# Tuning an antibody against an acyl carrier protein

A phenylalanine was the only aromatic residue in this binding site, which was otherwise lined with small, aliphatic and polar side chains. It belonged to the target, an acyl carrier protein from Corynebacterium, and the binder was an antibody Fv.

The target sequence: MAVVSPQLTLNIREIISSATGLTVDEVDPTKALTKDLGIDSLSMVDIAVRCEDAFGVRMDDGVMANLATAEDVAEFIASHATRGLPEA

The starting design: VH: EVQLLESGGGLVQPGGSLRLSCAASGFTLKNQYMSWVRQAPGKGLEWVSTIFDSGTIKYDAESVKGRFTISRDNSKNTLYLQMNSLRAEDTAVYYCAKYTYLGSDYDFVSVLYPWGQGTLVTVSS VL: QSALTQPRSVSGSPGQSVTISCTGTRSDVGAYDSVSWYQQHPGKAPKVIIYDNSERPSGVPDRFSGSKSGNTASLTISGLQAEDEADYYCSALDGQKTLFGGGTKVTVL

A model of the two together, with the target as the first chain:
């Protein structure tokens, strides 16, 4: 599996915080997003869109359904990141 | 083509205020990490402030905390820096820049790309 | 002072190699796991030339190389050319704070 930097994990927690209204501290990276943190399915879609926009990684609904924690989201992003600088 | 263009620089007296703008094209500011970085004449680069999306996530350098406010207007695709209580040491070229996240072997990191061409702020009596 | 220390200047003749160091002043350089390098020509905005210690973005010549060992990152320019004369900055993140080195002026003969 990809090595997940502390910086990427912090970015994911910030995105979840922005989408849900939870504070960054409340987004424990090891807690289940739906079961433990109470994030509903609409917010999970919103989180996916924000991650796609920020990181340039595709995250359709099927992908997000299989990611349980913020740590899992960060690992997915790190392993699917694109290389090279974007061009218009 | 992704581009950033700063404006709003000029001459201002100490204690004054100025608002800088940074217009983005080729991408939308929504859900992006955006930063201001400044460079005093003949000096190095200094990070100033970073914002994510609507502004609930913001970080400021200690040298500007409480005086500068980063913000953005997604409908105008424009980033702002409100500078208050300006001091002579705030004299610099101010760049806006976007964090772009890149994958590398077994890692995922960010870099500042693109950068604008900068706008000069001069704080002088 | 900057948390990342660079020499003020380095110089070399065309075709030679120069190396710029970037040393963390904190005892735990692990906080700077990923170092990037920016090139800045006079009057121009900085341009990223190395990221994640050693990776080159598309379009950056392979005579630019980067490495990191311990708390020191290095940028090496081999086959030095006149257009390489510029200021070079290392950068790293400390949390969400962006750190820059003080910059190094490269002079070509």
């Amino acid at each position: 599996m990809a090595v997940v930097s502390p910086q990427l994990t912090l970015n994911i927690r910030e995105i979840i915080s922005s989408a849900t209204g939870l504070t960054v501290d409340e987004v424990d990276p090891t807690k289940a997003l739906t079961k433990d943190l109470g994030i509903d399915s609409l917010s999970m879609v919103d989180i996916a869109v924000r991650c796609e926009d920020a990181f340039g990684v595709r995250m359709d609904d099927g992908v997000m359904a299989n990611l349980a924690t913020a740590e899992d989201v960060a690992e997915f992003i790190a392993s699917h990141a694109t290389r090279g600088l974007p061009e218009a | 083509e992704v581009q950033l263009l700063e404006s709003g620089g000029g001459l201002v007296q100490p204690g004054g205020s100025l608002r800088l703008s940074c217009a983005a094209s080729g991408f939308t500011l929504k859900n992006q990490y955006m930063s201001w970085v400044r460079q005093a004449p003949g000096k190095g680069l200094e990070w100033v402030s970073t914002i994510f999306d609507s502004g609930t996530i913001k970080y400021d350098a200690e040298s500007v905390k409480g005086r500068f406010t980063i913000s953005r207007d997604n409908s105008k695709n424009t980033l702002y820096l409100q500078m208050n209580s300006l001091r002579a040491e705030d004299t610099a070229v101010y760049y806006c820049a976007k964090y772009t996240y890149l994958g590398s072997d077994y890692d995922f990191v960010s870099v500042l790309y693109p950068w604008g061409q900068g706008t000069l702020v001069t704080v002088s009596s | 002072q900057s948390a990342l220390t660079q020499p003020r200047s380095v110089s070399g003749s065309p075709g030679q190699s120069v190396t710029i160091s970037c040393t963390g002043t904190r005892s735990d350089v692990g906080a700077y796991d990923s170092v990037s390098w920016y090139q800045q020509h006079p009057g121009k905005a900085p341009k990223v030339i190395i990221y994640d210690n050693s990776e080159r973005p598309s379009g950056v010549p392979d005579r630019f190389s980067g490495s990191k060992s311990g708390n020191t990152a290095s940028l090496t320019i081999s086959g030095l050319q006149a257009e390489d004369e510029a200021d070079y900055y290392c950068s790293a993140l400390d949390g969400q704070k962006t750190l820059f080195g003080g910059g190094t002026k490269v002079t070509v003969l």

Every structure and outcome here was computed, and none was checked by experiment. Binder residues carry HC (heavy chain) or LC (light chain), and residues without a prefix are the target's. Numbering runs sequentially along each chain and follows no antibody scheme.

At the start, CDR-H3 lay against that phenylalanine, F55, and reached toward the target's C-terminal tail. CDR-H1, CDR-H2 and CDR-L3 met the helix bearing Q7, N11 and E14, with the HC loops also reaching R50 and D53. Each mutant carried one swap and was compared with the reference, the best design up to that point.

## 1. HC Y113→P

With HC Y113→P, the modelled interface deteriorated sharply. This CDR-H3 tyrosine had rested against L85 and P86 in the tail, and the mutant could not be placed on the target with confidence. Proline both removes the broad ring and constrains the backbone, so either change could have been responsible.

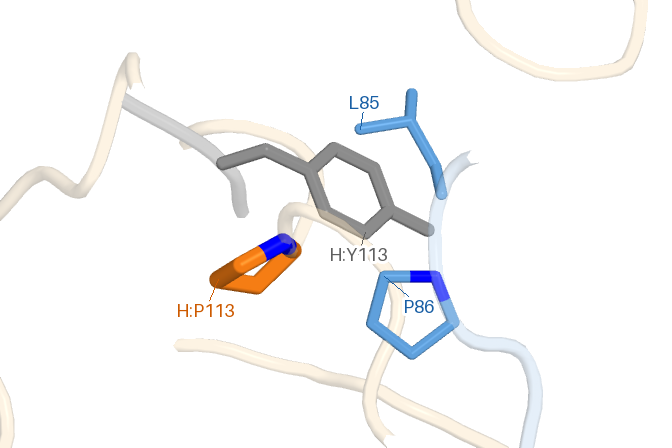
HC Y113→P near L85 and P86, laid onto the earlier design's pose, with the old side chain gray, the new one orange and target residues blue. Throughout, dashed lines are the polar contacts of just the one model drawn; only those that persist from model to model count as bonds in the text.

## 2. HC D105→G

HC D105→G left the modelled interface essentially unchanged. The aspartate in CDR-H3 had formed a salt bridge with R83, whereas glycine made no lasting contact. A charge pair on a loop probably has to compete with water, which may be why this one was worth so little. The starting design stayed as the reference.

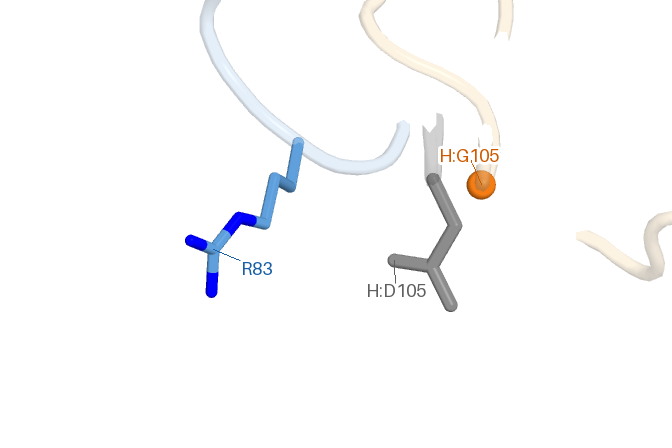
HC D105→G and target R83.

## 3. HC Y101→F

The HC Y101→F mutant outperformed the reference in silico by a wide margin. In CDR-H3, the tyrosine had pressed against N11 and F55 and hydrogen-bonded to N11. Phenylalanine gave up the bond but kept the ring contacts. Meanwhile HC Y33 gained a hydrogen bond to the N11 backbone, HC F52 reached S18, and HC T100 met L85.

Burying a hydroxyl has a cost, and removing this one may have let the surrounding loops settle more closely. The swap was carried forward.

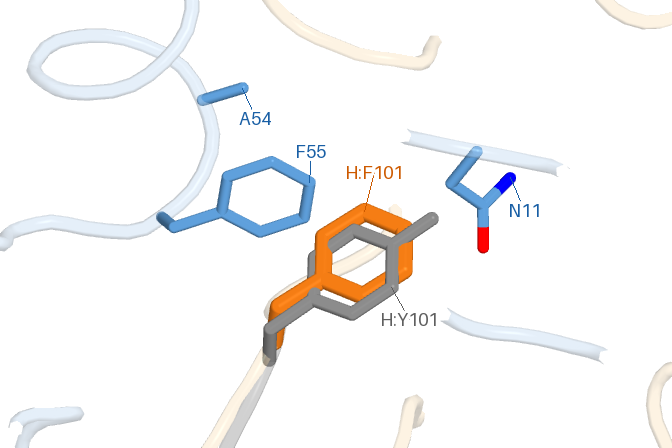
HC Y101→F beside N11, A54 and F55.

## 4. HC F101→S

HC F101→S made the modelled interface deteriorate severely. The ring that had lain against N11 and F55 was gone, and no reliable pose emerged. Serine is small and polar, so it probably left unfilled a space that needed a large hydrophobic group.

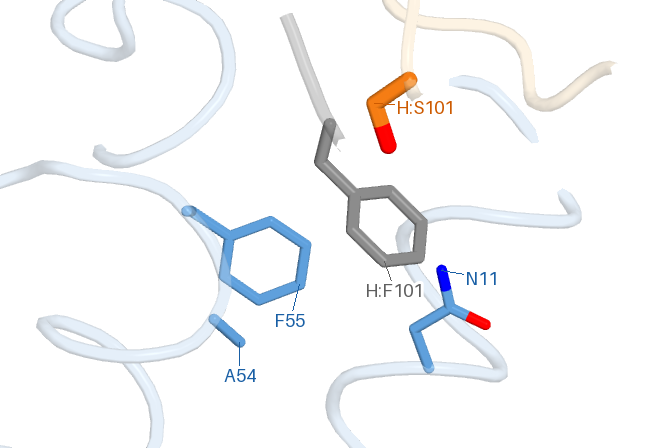
HC F101→S beside N11, A54 and F55.

## 5. HC N31→K

In CDR-H1, HC N31→K underperformed in silico. Asparagine had touched R50 and D53 and hydrogen-bonded to D53. Lysine kept only the contact with R50, bringing two positive charges close together. HC Q32 also lost its bond to the D53 backbone, and HC Y33 lost its hold on N11. New contacts elsewhere, including HC F101 with A54, evidently did not make up for the likely repulsion and the broken bonds.

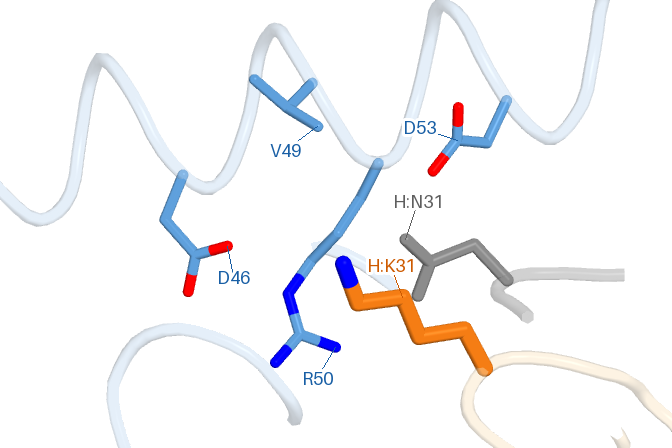
HC N31→K near V49, R50 and D53.

## 6. HC Y59→L

The modelled interface deteriorated markedly with HC Y59→L. This CDR-H2 tyrosine had leaned on E14 and hydrogen-bonded to it, while the shorter leucine, with no donor in its side chain, made no stable contact. HC Y33 lost its bond to the N11 backbone, HC F101 slipped off N11, and HC F52 left S18. A new bond from LC S58 to E87 did not rescue the mutant, suggesting that the tyrosine helped hold the whole helix in position.

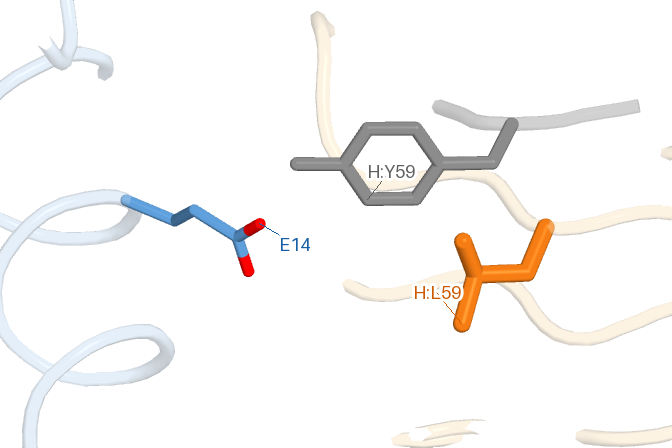
HC Y59→L and target E14.

## 7. HC G103→K

HC G103→K underperformed the reference in silico. The CDR-H3 glycine had made a backbone-to-backbone hydrogen bond with T82. Lysine instead lay against A78 and T82 and bonded to the A78 backbone. Glycine allows close approaches and backbone angles that other residues resist, which may have mattered more than the added side-chain contact.

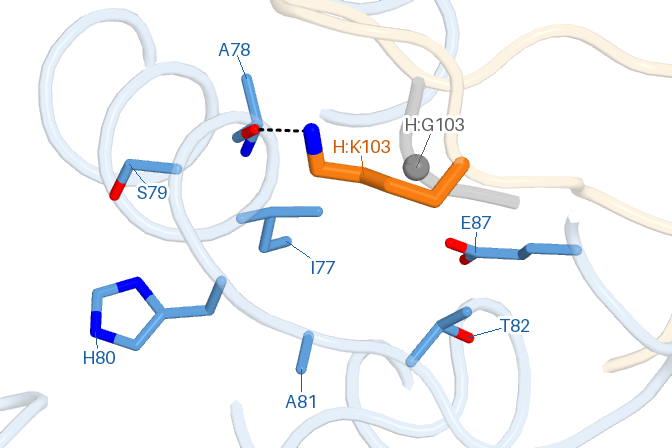
HC G103→K near A78, A81 and T82.

## 8. HC T56→I

After HC T56→I in CDR-H2, the modelled interface deteriorated steeply. Threonine had only grazed S18, and isoleucine made fuller contact with it. The contacts do not explain so large a drop, though a greasy side chain is an unpromising partner for a serine.

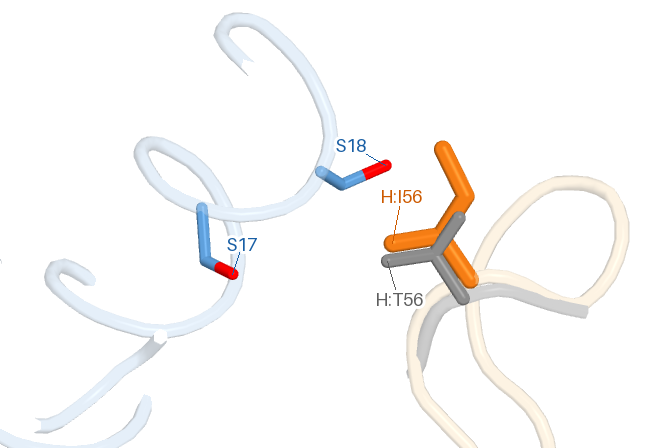
HC T56→I beside S17 and S18.

## 9. HC I57→L

HC I57→L underperformed heavily in silico. This CDR-H2 isoleucine had sat against E14, and leucine touched both E14 and S18. HC D53 gained a bond to S18 and HC Y106 reached S79, while HC F108 lost A78. Little here accounts for the size of the loss. Isoleucine branches right beside the backbone, and that shape may have supported the loop.

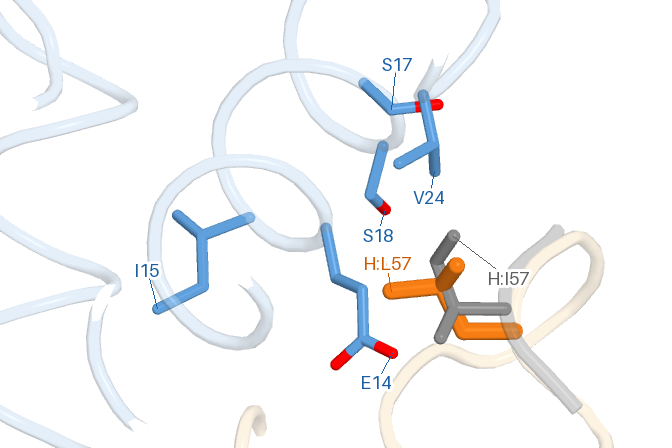
HC I57→L near E14, I15 and S18.

## 10. HC L102→V

With HC L102→V in CDR-H3, the modelled interface improved. Valine touched G84 and L85 just as leucine had, and the differences appeared around it. HC F101 reached A54, HC D107 bonded to S5, and HC F108 traded A78 for V57, while HC Y33 lost some contact with N11. The shorter side chain may have let the loop sit better around F55. This mutant became the reference, keeping HC F101 as well.

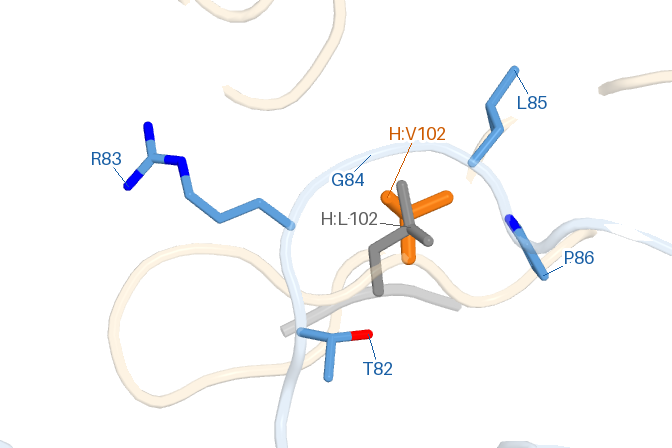
HC L102→V against the tail around G84 and L85.

## 11. HC I57→W

The HC I57→W mutant underperformed in silico by a long way. In the current reference, isoleucine touched E14 and S18. Tryptophan extended to S17 and V24 and hydrogen-bonded to S18 and the E14 backbone, and further contacts formed elsewhere. As with leucine, a longer reach came with a much poorer prediction. The contacts again left this unexplained, but both results fit a preference for isoleucine's compact, branched shape.

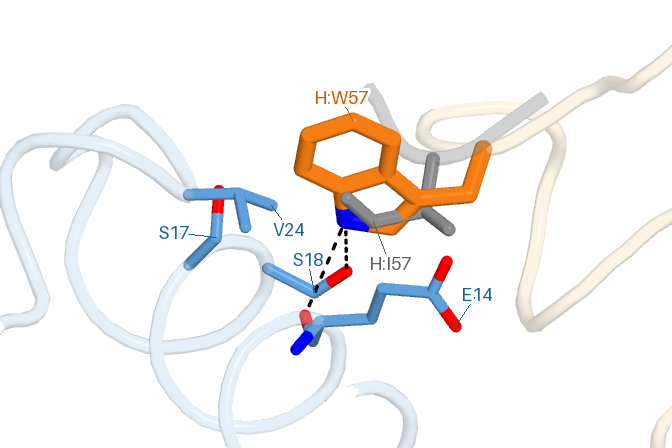
HC I57→W near E14, S17, S18 and V24.

## 12. LC G95→L

In CDR-L3, LC G95→L caused the modelled interface to deteriorate. Glycine had hydrogen-bonded to Q7 through its backbone. Leucine preserved that bond and added contact with P6 and L10. Since no contact was lost, the cost may have come from strain in a turn better suited to glycine.

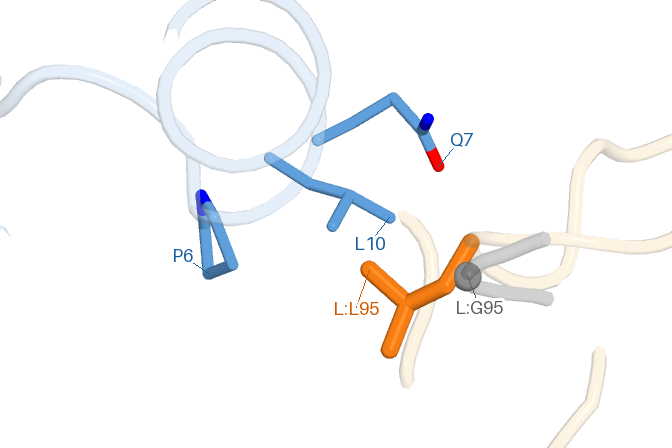
LC G95→L near P6, Q7 and L10.

## 13. HC F101→E

HC F101→E underperformed drastically in silico. Phenylalanine had been nestled against N11, A54 and F55, and with glutamate the pose became too uncertain to interpret. A carboxylate is costly to bury against nonpolar surface. Taken with the serine and tyrosine results, this pointed to a preference for an aromatic ring without polar groups.

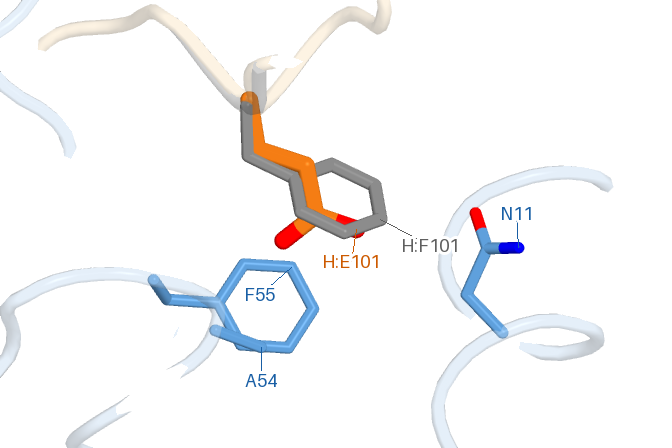
HC F101→E laid onto the earlier design's pose, beside N11, A54 and F55.

## 14. HC N31→E

The modelled interface deteriorated with HC N31→E. Glutamate formed a salt bridge with R50 but gave up asparagine's contact and hydrogen bond with D53. As in the lysine mutant, the bonds from HC Q32 to the D53 backbone and from HC Y33 to the N11 backbone disappeared. HC F52 also left S18, although HC D53 gained a bond there.

Both charges had now underperformed at this position. With a positive and a negative target residue side by side, a short neutral amide seemed the better fit.

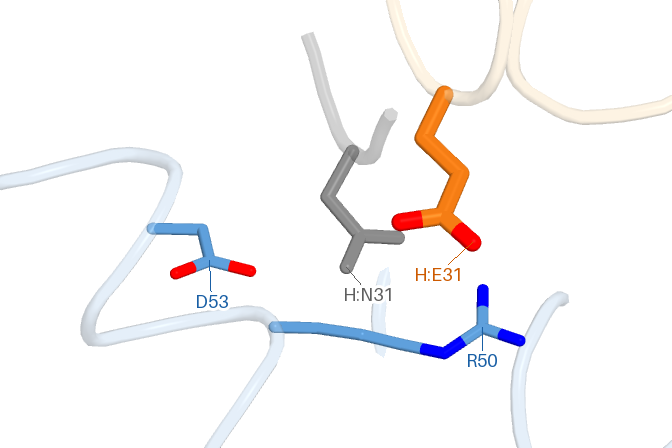
HC N31→E beside target R50 and D53.

## 15. HC F108→R

HC F108→R underperformed the reference greatly in silico. This CDR-H3 ring had occupied a hydrophobic patch made of L8, F55, V57, I77 and A81. Arginine still touched most of it and bonded to the F55 backbone, but it lost V57, and HC F101 lost A54. That hydrogen bond was probably poor payment for putting a charge among nonpolar side chains.

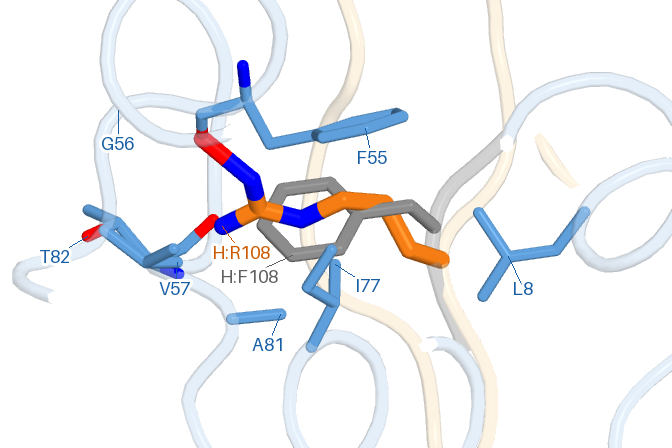
HC F108→R among L8, F55, V57, I77 and A81.

## 16. HC F52→Y

HC F52→Y in CDR-H2 improved the modelled interface. Tyrosine kept the ring's contacts with I15 and S18 and added a hydrogen bond to R50. Elsewhere, HC D53 bonded to S18, and LC Q96 touched L10 and bonded to E14. This was the chemical reverse of the tyrosine-to-phenylalanine swap at HC 101, and here the hydroxyl apparently found a useful partner without disturbing the ring. The swap joined the reference.

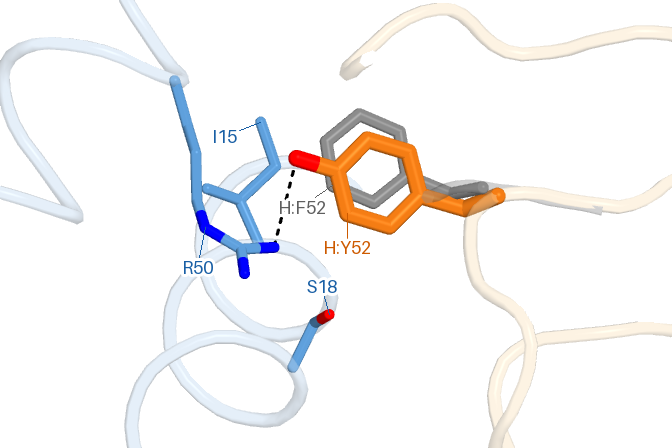
HC F52→Y with I15, S18 and R50.

## 17. HC D107→N

The HC D107→N mutant performed about level with the reference in silico. The CDR-H3 aspartate had hydrogen-bonded to S5, whereas asparagine only brushed S5, L8, A78 and A81. HC Y106 gained contact with S79, and LC Q96 lost L10. Neither the charge nor the bond to S5 appeared essential, and the swap was not kept.

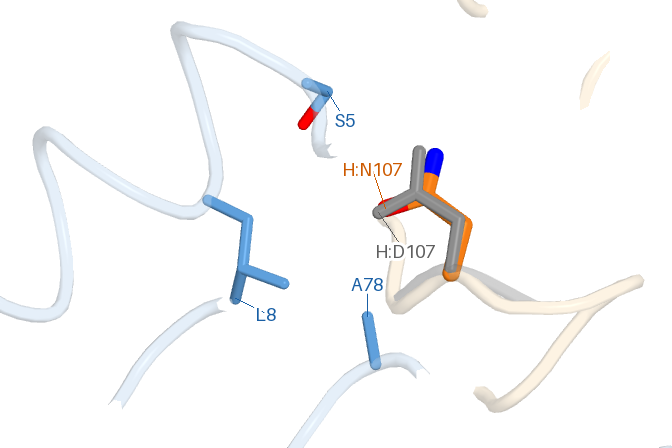
HC D107→N near S5, L8 and A78.

## The resulting design and what the target favors

The best design combined HC Y101→F, HC L102→V and HC F52→Y. It far outperformed the starting design in silico, and its interface was predicted with confidence.

Its sequence: VH: EVQLLESGGGLVQPGGSLRLSCAASGFTLKNQYMSWVRQAPGKGLEWVSTIYDSGTIKYDAESVKGRFTISRDNSKNTLYLQMNSLRAEDTAVYYCAKYTFVGSDYDFVSVLYPWGQGTLVTVSS VL: QSALTQPRSVSGSPGQSVTISCTGTRSDVGAYDSVSWYQQHPGKAPKVIIYDNSERPSGVPDRFSGSKSGNTASLTISGLQAEDEADYYCSALDGQKTLFGGGTKVTVL

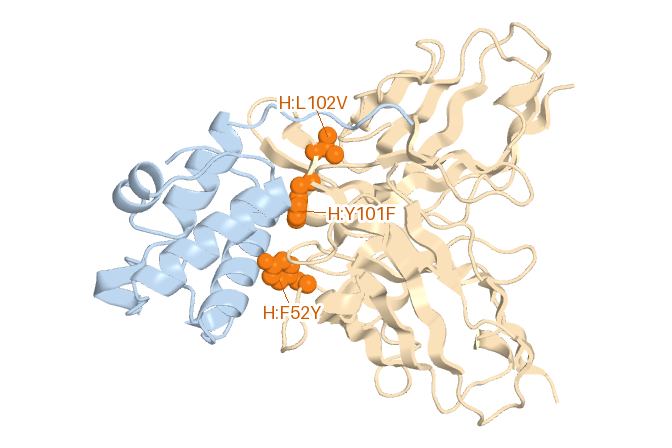
The final complex, with the target pale blue, the binder pale orange and the side chains that differ from the start as orange spheres.

The predictions favored a hydrophobic core built around F55, with phenylalanine at HC 101 facing N11, A54 and F55, and another at HC 108 facing F55, V57, I77 and A81. Along the tail, they favored a compact valine at HC 102 against L85, and tyrosine over proline at HC 113 against L85 and P86.

Around that core, they favored well-placed neutral hydrogen bonders: tyrosine at HC 52 for R50, tyrosine at HC 59 for E14, and asparagine at HC 31 for D53. The acidic side chains at HC 105 and HC 107 could each be replaced with little predicted effect.

The changes to avoid, by these predictions, were polar or charged groups in the core, either charge at HC 31, and side chains in place of the glycines at HC 103 and LC 95. HC 56 and HC 57 did best as threonine and isoleucine. Several mutants touched more of the target and still underperformed, so the models appeared to reward fit and matching chemistry over extra contact.